The starting design was an 83-residue helical minibinder, set against a DUF1642 domain-containing protein from Lactobacillales. Its second and third helices lay across a site formed by target helices and loops. All structures and outcomes described here were computed, and none was measured in an experiment.

Target sequence: MNKQELITRIEKIKYEHLHYNSPESMLLEQKHLILDLVEQFDEPQKPMVPKFVSEWFEDNKDVLDLAIFMAIRELDDEEWPHKTDFENWLDVVENKPIETLIRMKDGYEVKKEPLYYIKLPCGKNYDMFVDGRNGNLKVFLNGTPGTQYTEQQIKAIDARYWAFAVPVEEVEG

Starting binder sequence: SRLDEIERRVEEMARESRDPYAARALKYLLENVRRGKRQGAEEFALREIEKALEFLSGLDDEEVREVIRAFRRLVRELLREFQ

At one end of the interface, the binder's Tyr21, Arg24, Phe55, Leu56 and Leu59 gathered around the target's Leu66. At the other, binder residues including Arg35, Ala41, Phe44 and Ala45 surrounded the target's Trp80. Between them lay the target's Arg73, Glu74 and Glu78. Each mutant was made from, and compared with, the best design so far, called the parent. Substitutions always refer to the binder.

The first mutant carried Phe55Glu in helix 3, where the phenyl ring had rested on the target's Leu66, Phe69, Met70 and Arg73. It was predicted to bind far worse, and no reliable bound arrangement emerged. Placing a carboxylate on this largely nonpolar patch probably sacrificed packing and made the surface costly to dehydrate.

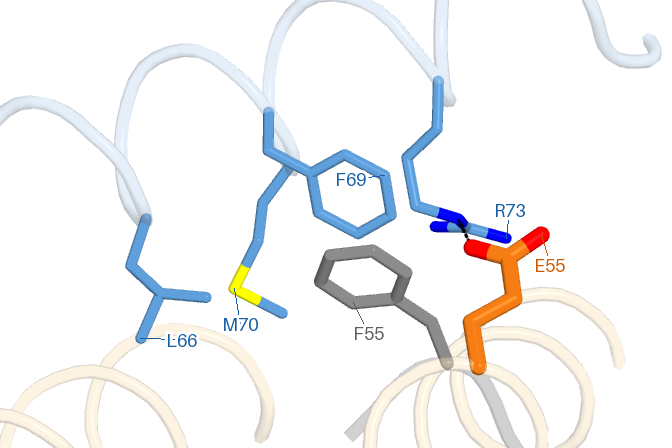
Phe55Glu beside target Leu66, Phe69, Met70 and Arg73, with the old side chain in gray, the new one in orange and target residues in blue. Dashes in these pictures mark polar contacts in a single prediction; only those that persist from model to model count as bonds in the text.

Ala45Leu enlarged a helix 3 residue whose methyl group touched the target's Trp80. Predicted binding was much worse, and the binder could not be placed with confidence. The space beside the indole ring may have been too tight for leucine.

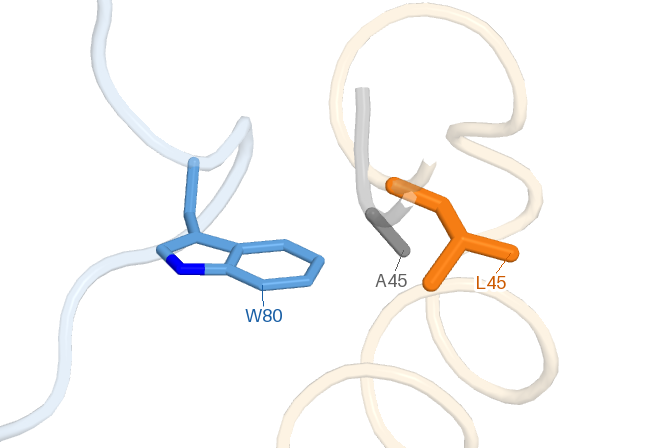
Ala45Leu beside target Trp80, with the mutant overlaid on the parent's pose.

Tyr21Met and Phe44Leu were made together. Tyr21, in helix 2, had packed against the target's Val63, Asp65 and Leu66 and hydrogen-bonded to Asp65, while Phe44, in helix 3, had covered Glu78, Glu79 and Trp80. The pair was predicted to bind far worse. Met21 lost Asp65, Leu44 lost Glu78, binder Asn32 and Ala45 left Trp80, and binder Arg47 lost its salt bridge to Glu78. The missing tyrosine hydroxyl may have mattered, but the two effects could not be separated.

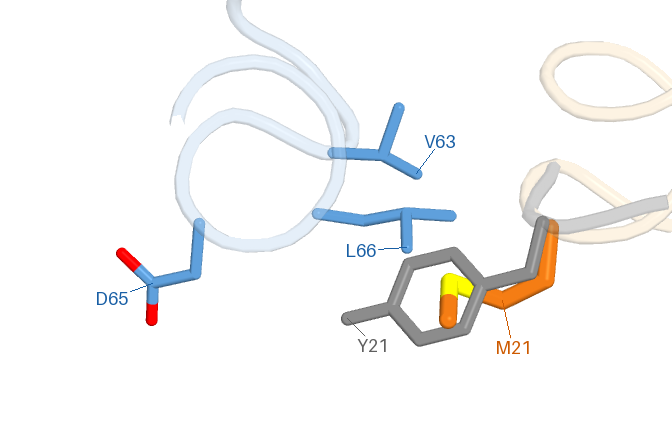
Tyr21Met with target Val63, Asp65 and Leu66.

In the loop between helices 2 and 3, Ala41Phe replaced a small residue nestled against the target's Trp80 and Pro81. This mutant was expected to bind much worse and yielded no trustworthy complex. A phenyl ring probably needed more room than the site offered.

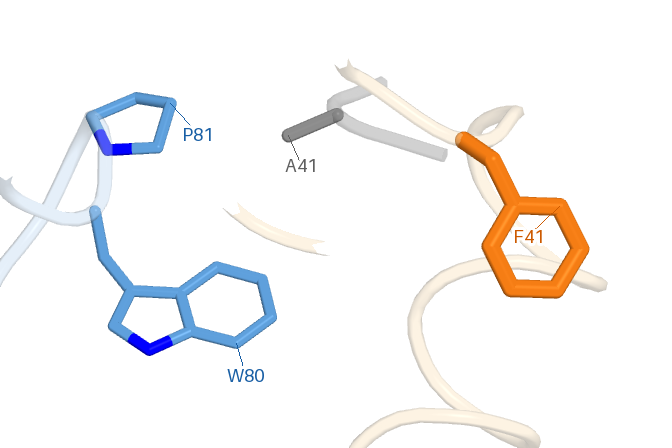
Ala41Phe near target Trp80 and Pro81, superimposed on the parent's pose.

Arg35Lys was then combined with Ala45Leu. Like Ala45, Arg35 in helix 2 had packed on the target's Trp80; it also hydrogen-bonded to the His82 backbone and formed a salt bridge with Glu87. Binding was predicted to be far worse, with no dependable pose. Ala45Leu alone had done the same, so the result said little about lysine.

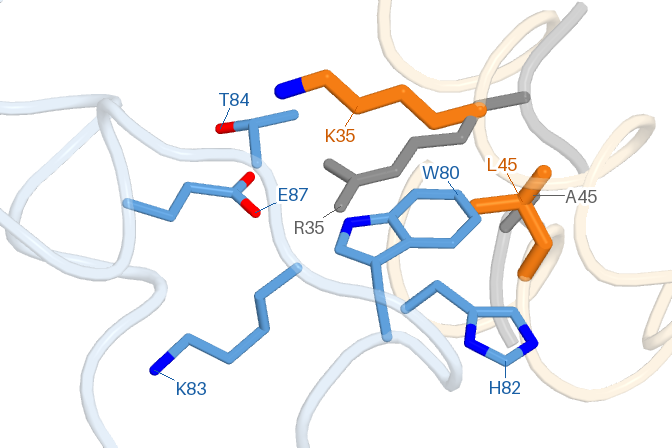
Arg35Lys and Ala45Leu on the parent's pose, with target Trp80, His82, Lys83, Thr84 and Glu87.

Gly36Asn added a side chain to a helix 2 position that only grazed the target's Trp80. The mutant was predicted to bind much worse, and its placement was uncertain. So faint a contact did not explain the loss, although glycine may have allowed a close approach or a backbone shape that asparagine could not.

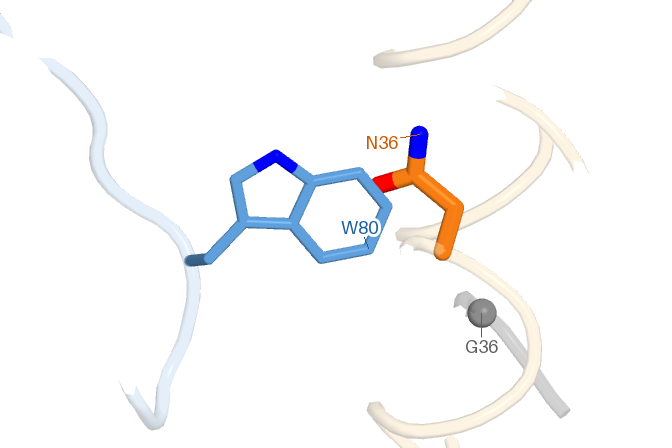
Gly36Asn near target Trp80, overlaid on the parent's pose.

Arg24Phe altered a helix 2 residue that had hydrogen-bonded to the target's Asn60 and lain against Val63 and Leu66. This mutant was predicted to bind better and became the parent. Phe24 gave up the hydrogen bond but kept both nonpolar contacts and added Ala67 and Met70. Fuller coverage of this hydrophobic patch apparently outweighed both that loss and the disappearance of binder Arg47's salt bridge to Glu78.

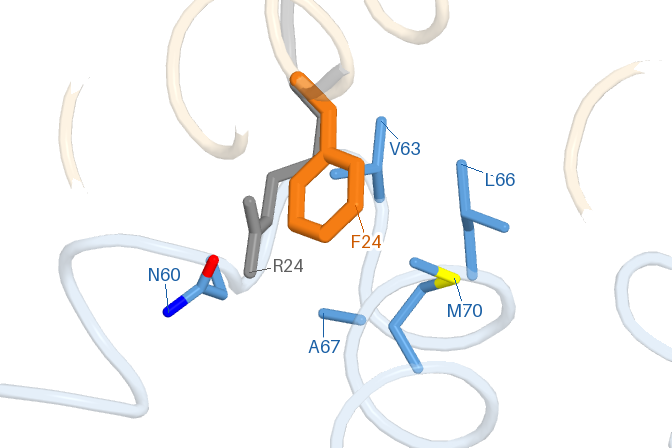
Arg24Phe with target Asn60, Val63, Leu66, Ala67 and Met70, the old binder being overlaid on the new pose.

Glu77Arg reversed a charge in the binder's helix 4, at a position with no lasting target contact. Predicted binding was better, and the substitution joined Phe24 in the parent. Arg77 made no steady contact either, so any explanation was indirect, perhaps distant attraction to the acidic target or an effect on the binder's own fold.

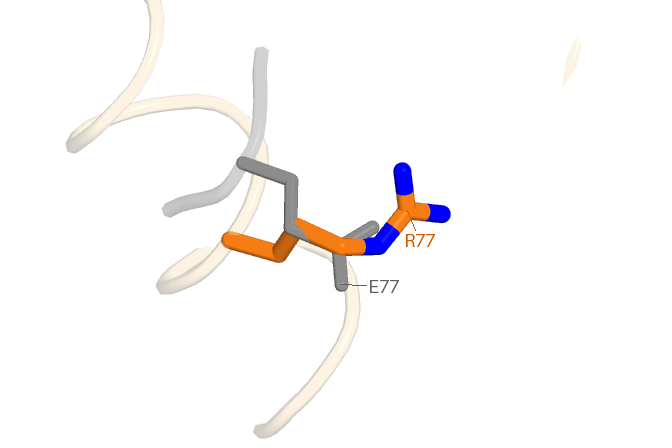
Glu77Arg, with no target residue near enough to be drawn.

The next mutant paired Gln39Tyr with Gly58Tyr. Gln39, in helix 2, had touched the target's Pro81 and His82 and hydrogen-bonded to the His82 backbone; Gly58, in helix 3, had no regular partner. The prediction was for far worse binding. Tyr39 kept the packing without the hydrogen bond, and Tyr58 found no steady contact. Binder Glu48 gained Trp80, but Ala41 lost Trp80 and Pro81, and Tyr28 stopped packing on Glu74. Added bulk may have shifted the interface, though neither tyrosine was tested alone.

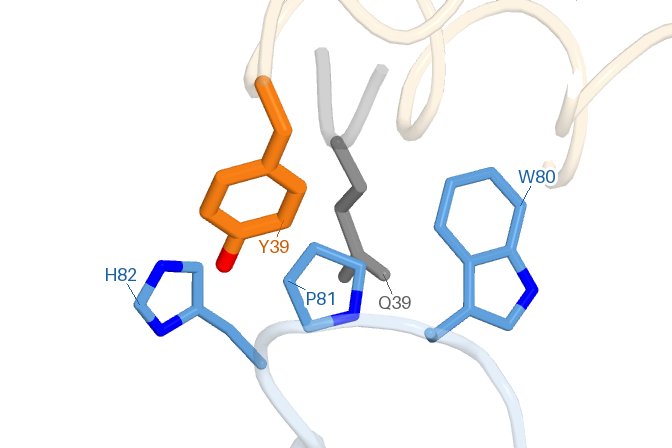
Gln39Tyr with target Trp80, Pro81 and His82.

Tyr28His shortened a helix 2 residue that packed on the target's Met70 and Glu74 and hydrogen-bonded to Arg73 and Glu74. It was predicted to bind about as well as the parent and was not kept. His28 retained the Met70 contact and the bond to Glu74, suggesting that a smaller polar ring could do the essential work.

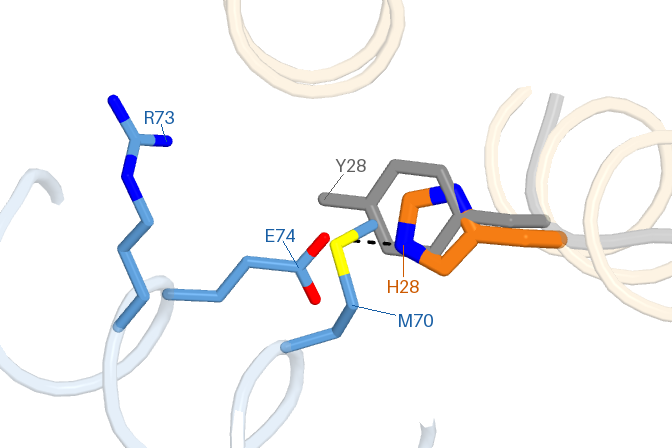
Tyr28His with target Met70, Arg73 and Glu74.

Lys27Phe removed a helix 2 amine that, in the parent, hydrogen-bonded to the target's Asn60 and the backbone of Asp59. Much worse binding was predicted, without a convincing pose. Phenylalanine can form neither bond and was probably a poor match for this polar edge.

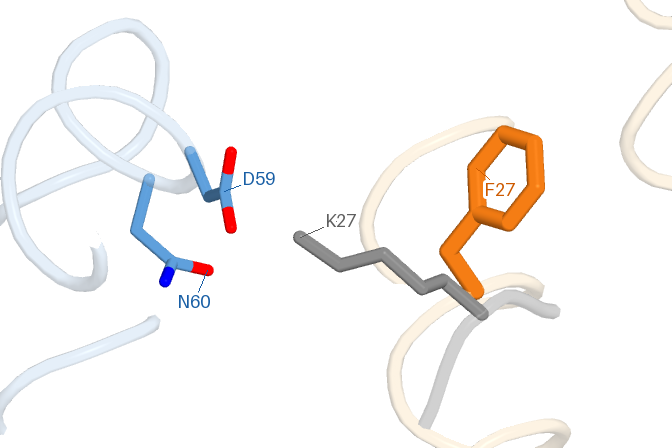
Lys27Phe near target Asp59 and Asn60, superimposed on the parent's pose.

Gly58Ser placed a small polar side chain at a position lacking any persistent target contact. Predicted binding was essentially unchanged, and the parent stood. Ser58 also had no steady partner, which probably explained the indifference.

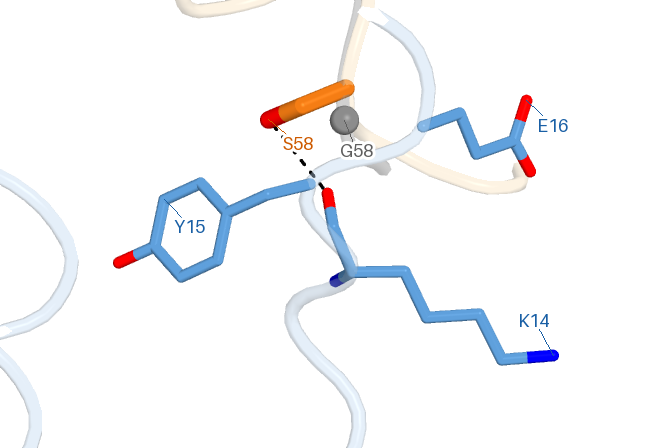
Gly58Ser with target Lys14, Tyr15 and Glu16.

Phe44Leu was next paired with Glu48Lys, one turn along helix 3. In the parent, Phe44 lay on the target's Glu79 and Trp80, and Glu48 formed a salt bridge with Arg73 but sat close to the like charges of Glu74 and Asp77. The double mutant was predicted to bind better, and both substitutions were carried forward.

Leu44 packed on Glu78 and Trp80. Lys48 formed salt bridges with Glu74 and Asp77, hydrogen-bonded to the Glu78 backbone and touched Trp80. Binder Arg47 regained its bridge to Glu78, while Tyr28 lost its packing on Glu74. Relief of charge repulsion was a plausible cause, but neither substitution was isolated.

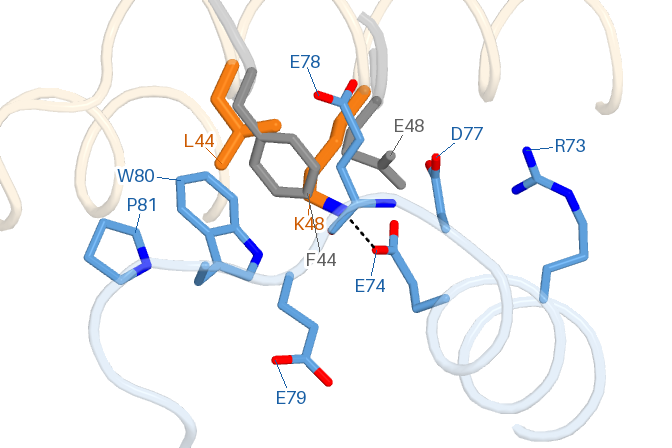
Glu48Lys and Phe44Leu with target Arg73, Glu74, Asp77, Glu78, Glu79, Trp80 and Pro81.

Asn32Leu, at a helix 2 position touching the target's Trp80, was combined with Gly58Ser at the noncontacting site. The pair left predicted binding about level and was set aside. Leu32 still packed on Trp80, and Ser58 made no steady contact.

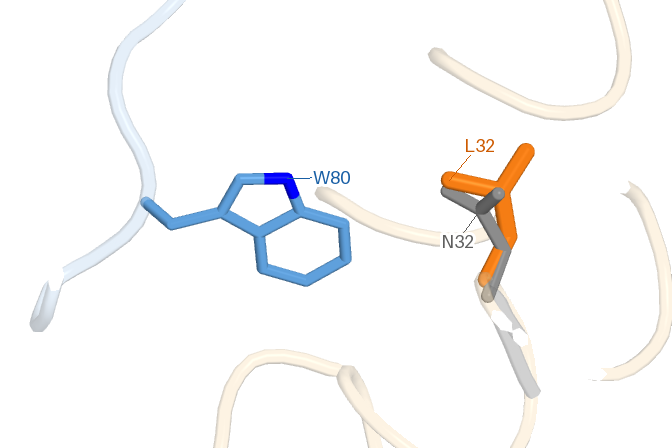
Asn32Leu beside target Trp80.

Lys48His replaced the lysine that bridged the target's Glu74 and Asp77 and reached Glu78 and Trp80. The mutant was expected to bind comparably, so lysine stayed. His48 lacked the salt bridges but hydrogen-bonded to Glu74 and the Glu78 backbone and packed on Glu74, Asp77 and Trp80. Donating hydrogen bonds without bringing a negative charge may therefore have mattered more here than being positive.

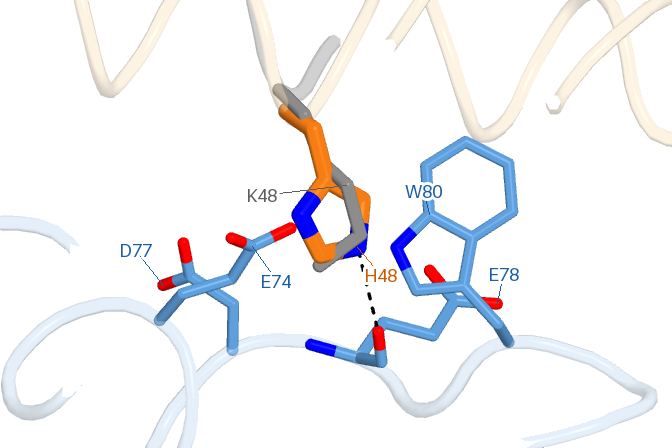
Lys48His with target Glu74, Asp77, Glu78 and Trp80.

Tyr28His and Gly58Ser were then made together. Tyr28 now packed on the target's Met70 and hydrogen-bonded to Glu74, while Gly58 remained without a partner. No appreciable change in binding was predicted, and neither was adopted. His28 preserved both interactions, consistent with its earlier behavior. Elsewhere, binder Lys51 gained packing on Asp77 and Lys48 lost its bridge to Glu74.

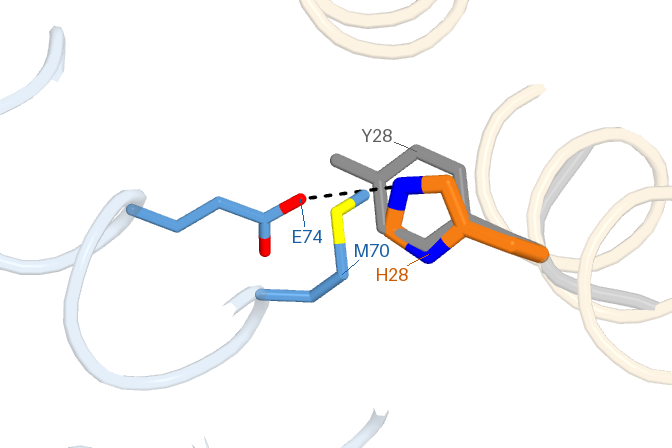
Tyr28His with target Met70 and Glu74, the old binder being overlaid on the new pose.

Asn32Leu was also examined alone, at its position against the target's Trp80. Predicted binding again matched the parent's, and asparagine was retained. Leucine made the same contact, so greater hydrophobicity apparently added little.

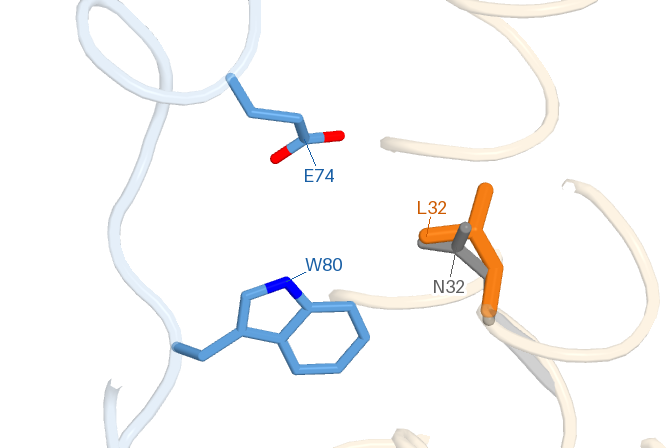
Asn32Leu with target Glu74 and Trp80.

Another mutant joined Asn32Leu, beside the target's Trp80, to Arg38Glu, at a helix 2 position with no stable target contact. It was predicted to bind much like the parent, which remained in place. Leu32 kept Trp80, and Glu38 found no partner. Since this charge reversal was tolerated, net charge alone seemed a poor guide.

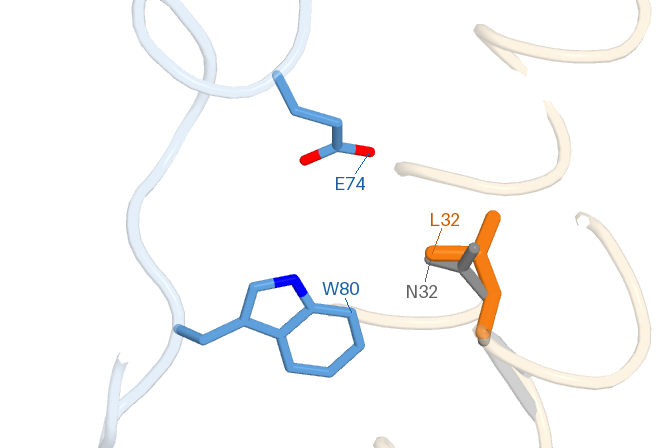
Asn32Leu with target Glu74 and Trp80, the old binder being superimposed on the new pose.

The best design overall carried Arg24Phe, Phe44Leu, Glu48Lys and Glu77Arg. It was predicted to bind far better than the starting design, and its interface was modelled with confidence.

Final binder sequence: SRLDEIERRVEEMARESRDPYAAFALKYLLENVRRGKRQGAEELALRKIEKALEFLSGLDDEEVREVIRAFRRLVRRLLREFQ

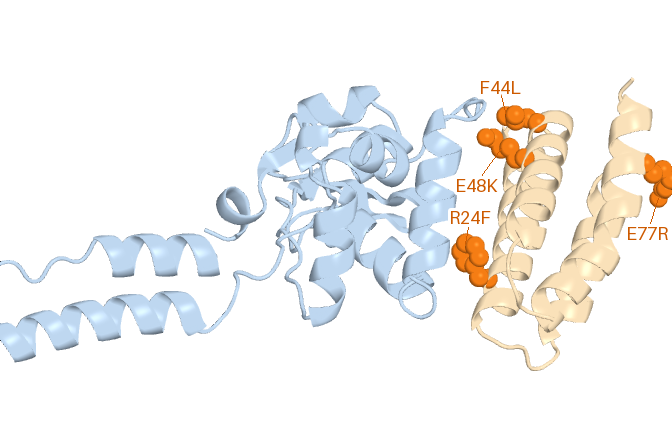
The final complex, with the target in pale blue, the binder in pale orange and the side chains that differ from the start as orange spheres.

Against this target, the predictions favored phenylalanines at binder positions 24 and 55, covering the hydrophobic surface around the target's Leu66 and Met70. At its polar edge they favored Lys27, reaching Asp59 and Asn60. Near the target's Glu74, tyrosine or histidine served at position 28, and lysine or histidine at 48. Around Trp80 they favored small residues, namely Gly36, Ala41 and Ala45, whereas position 32 accepted asparagine or leucine. Tyr21, Arg35 and Gln39 supplied hydrogen bonds that appeared worth keeping, and Leu44 and Arg77 belonged to the best design, although only Arg77 among these was tested alone and its benefit remained unexplained. The predictions argued against crowding Trp80, putting an acid on the hydrophobic patch, trading Lys27 for a nonpolar ring and, less certainly, facing the target's Glu74 and Asp77 with another carboxylate.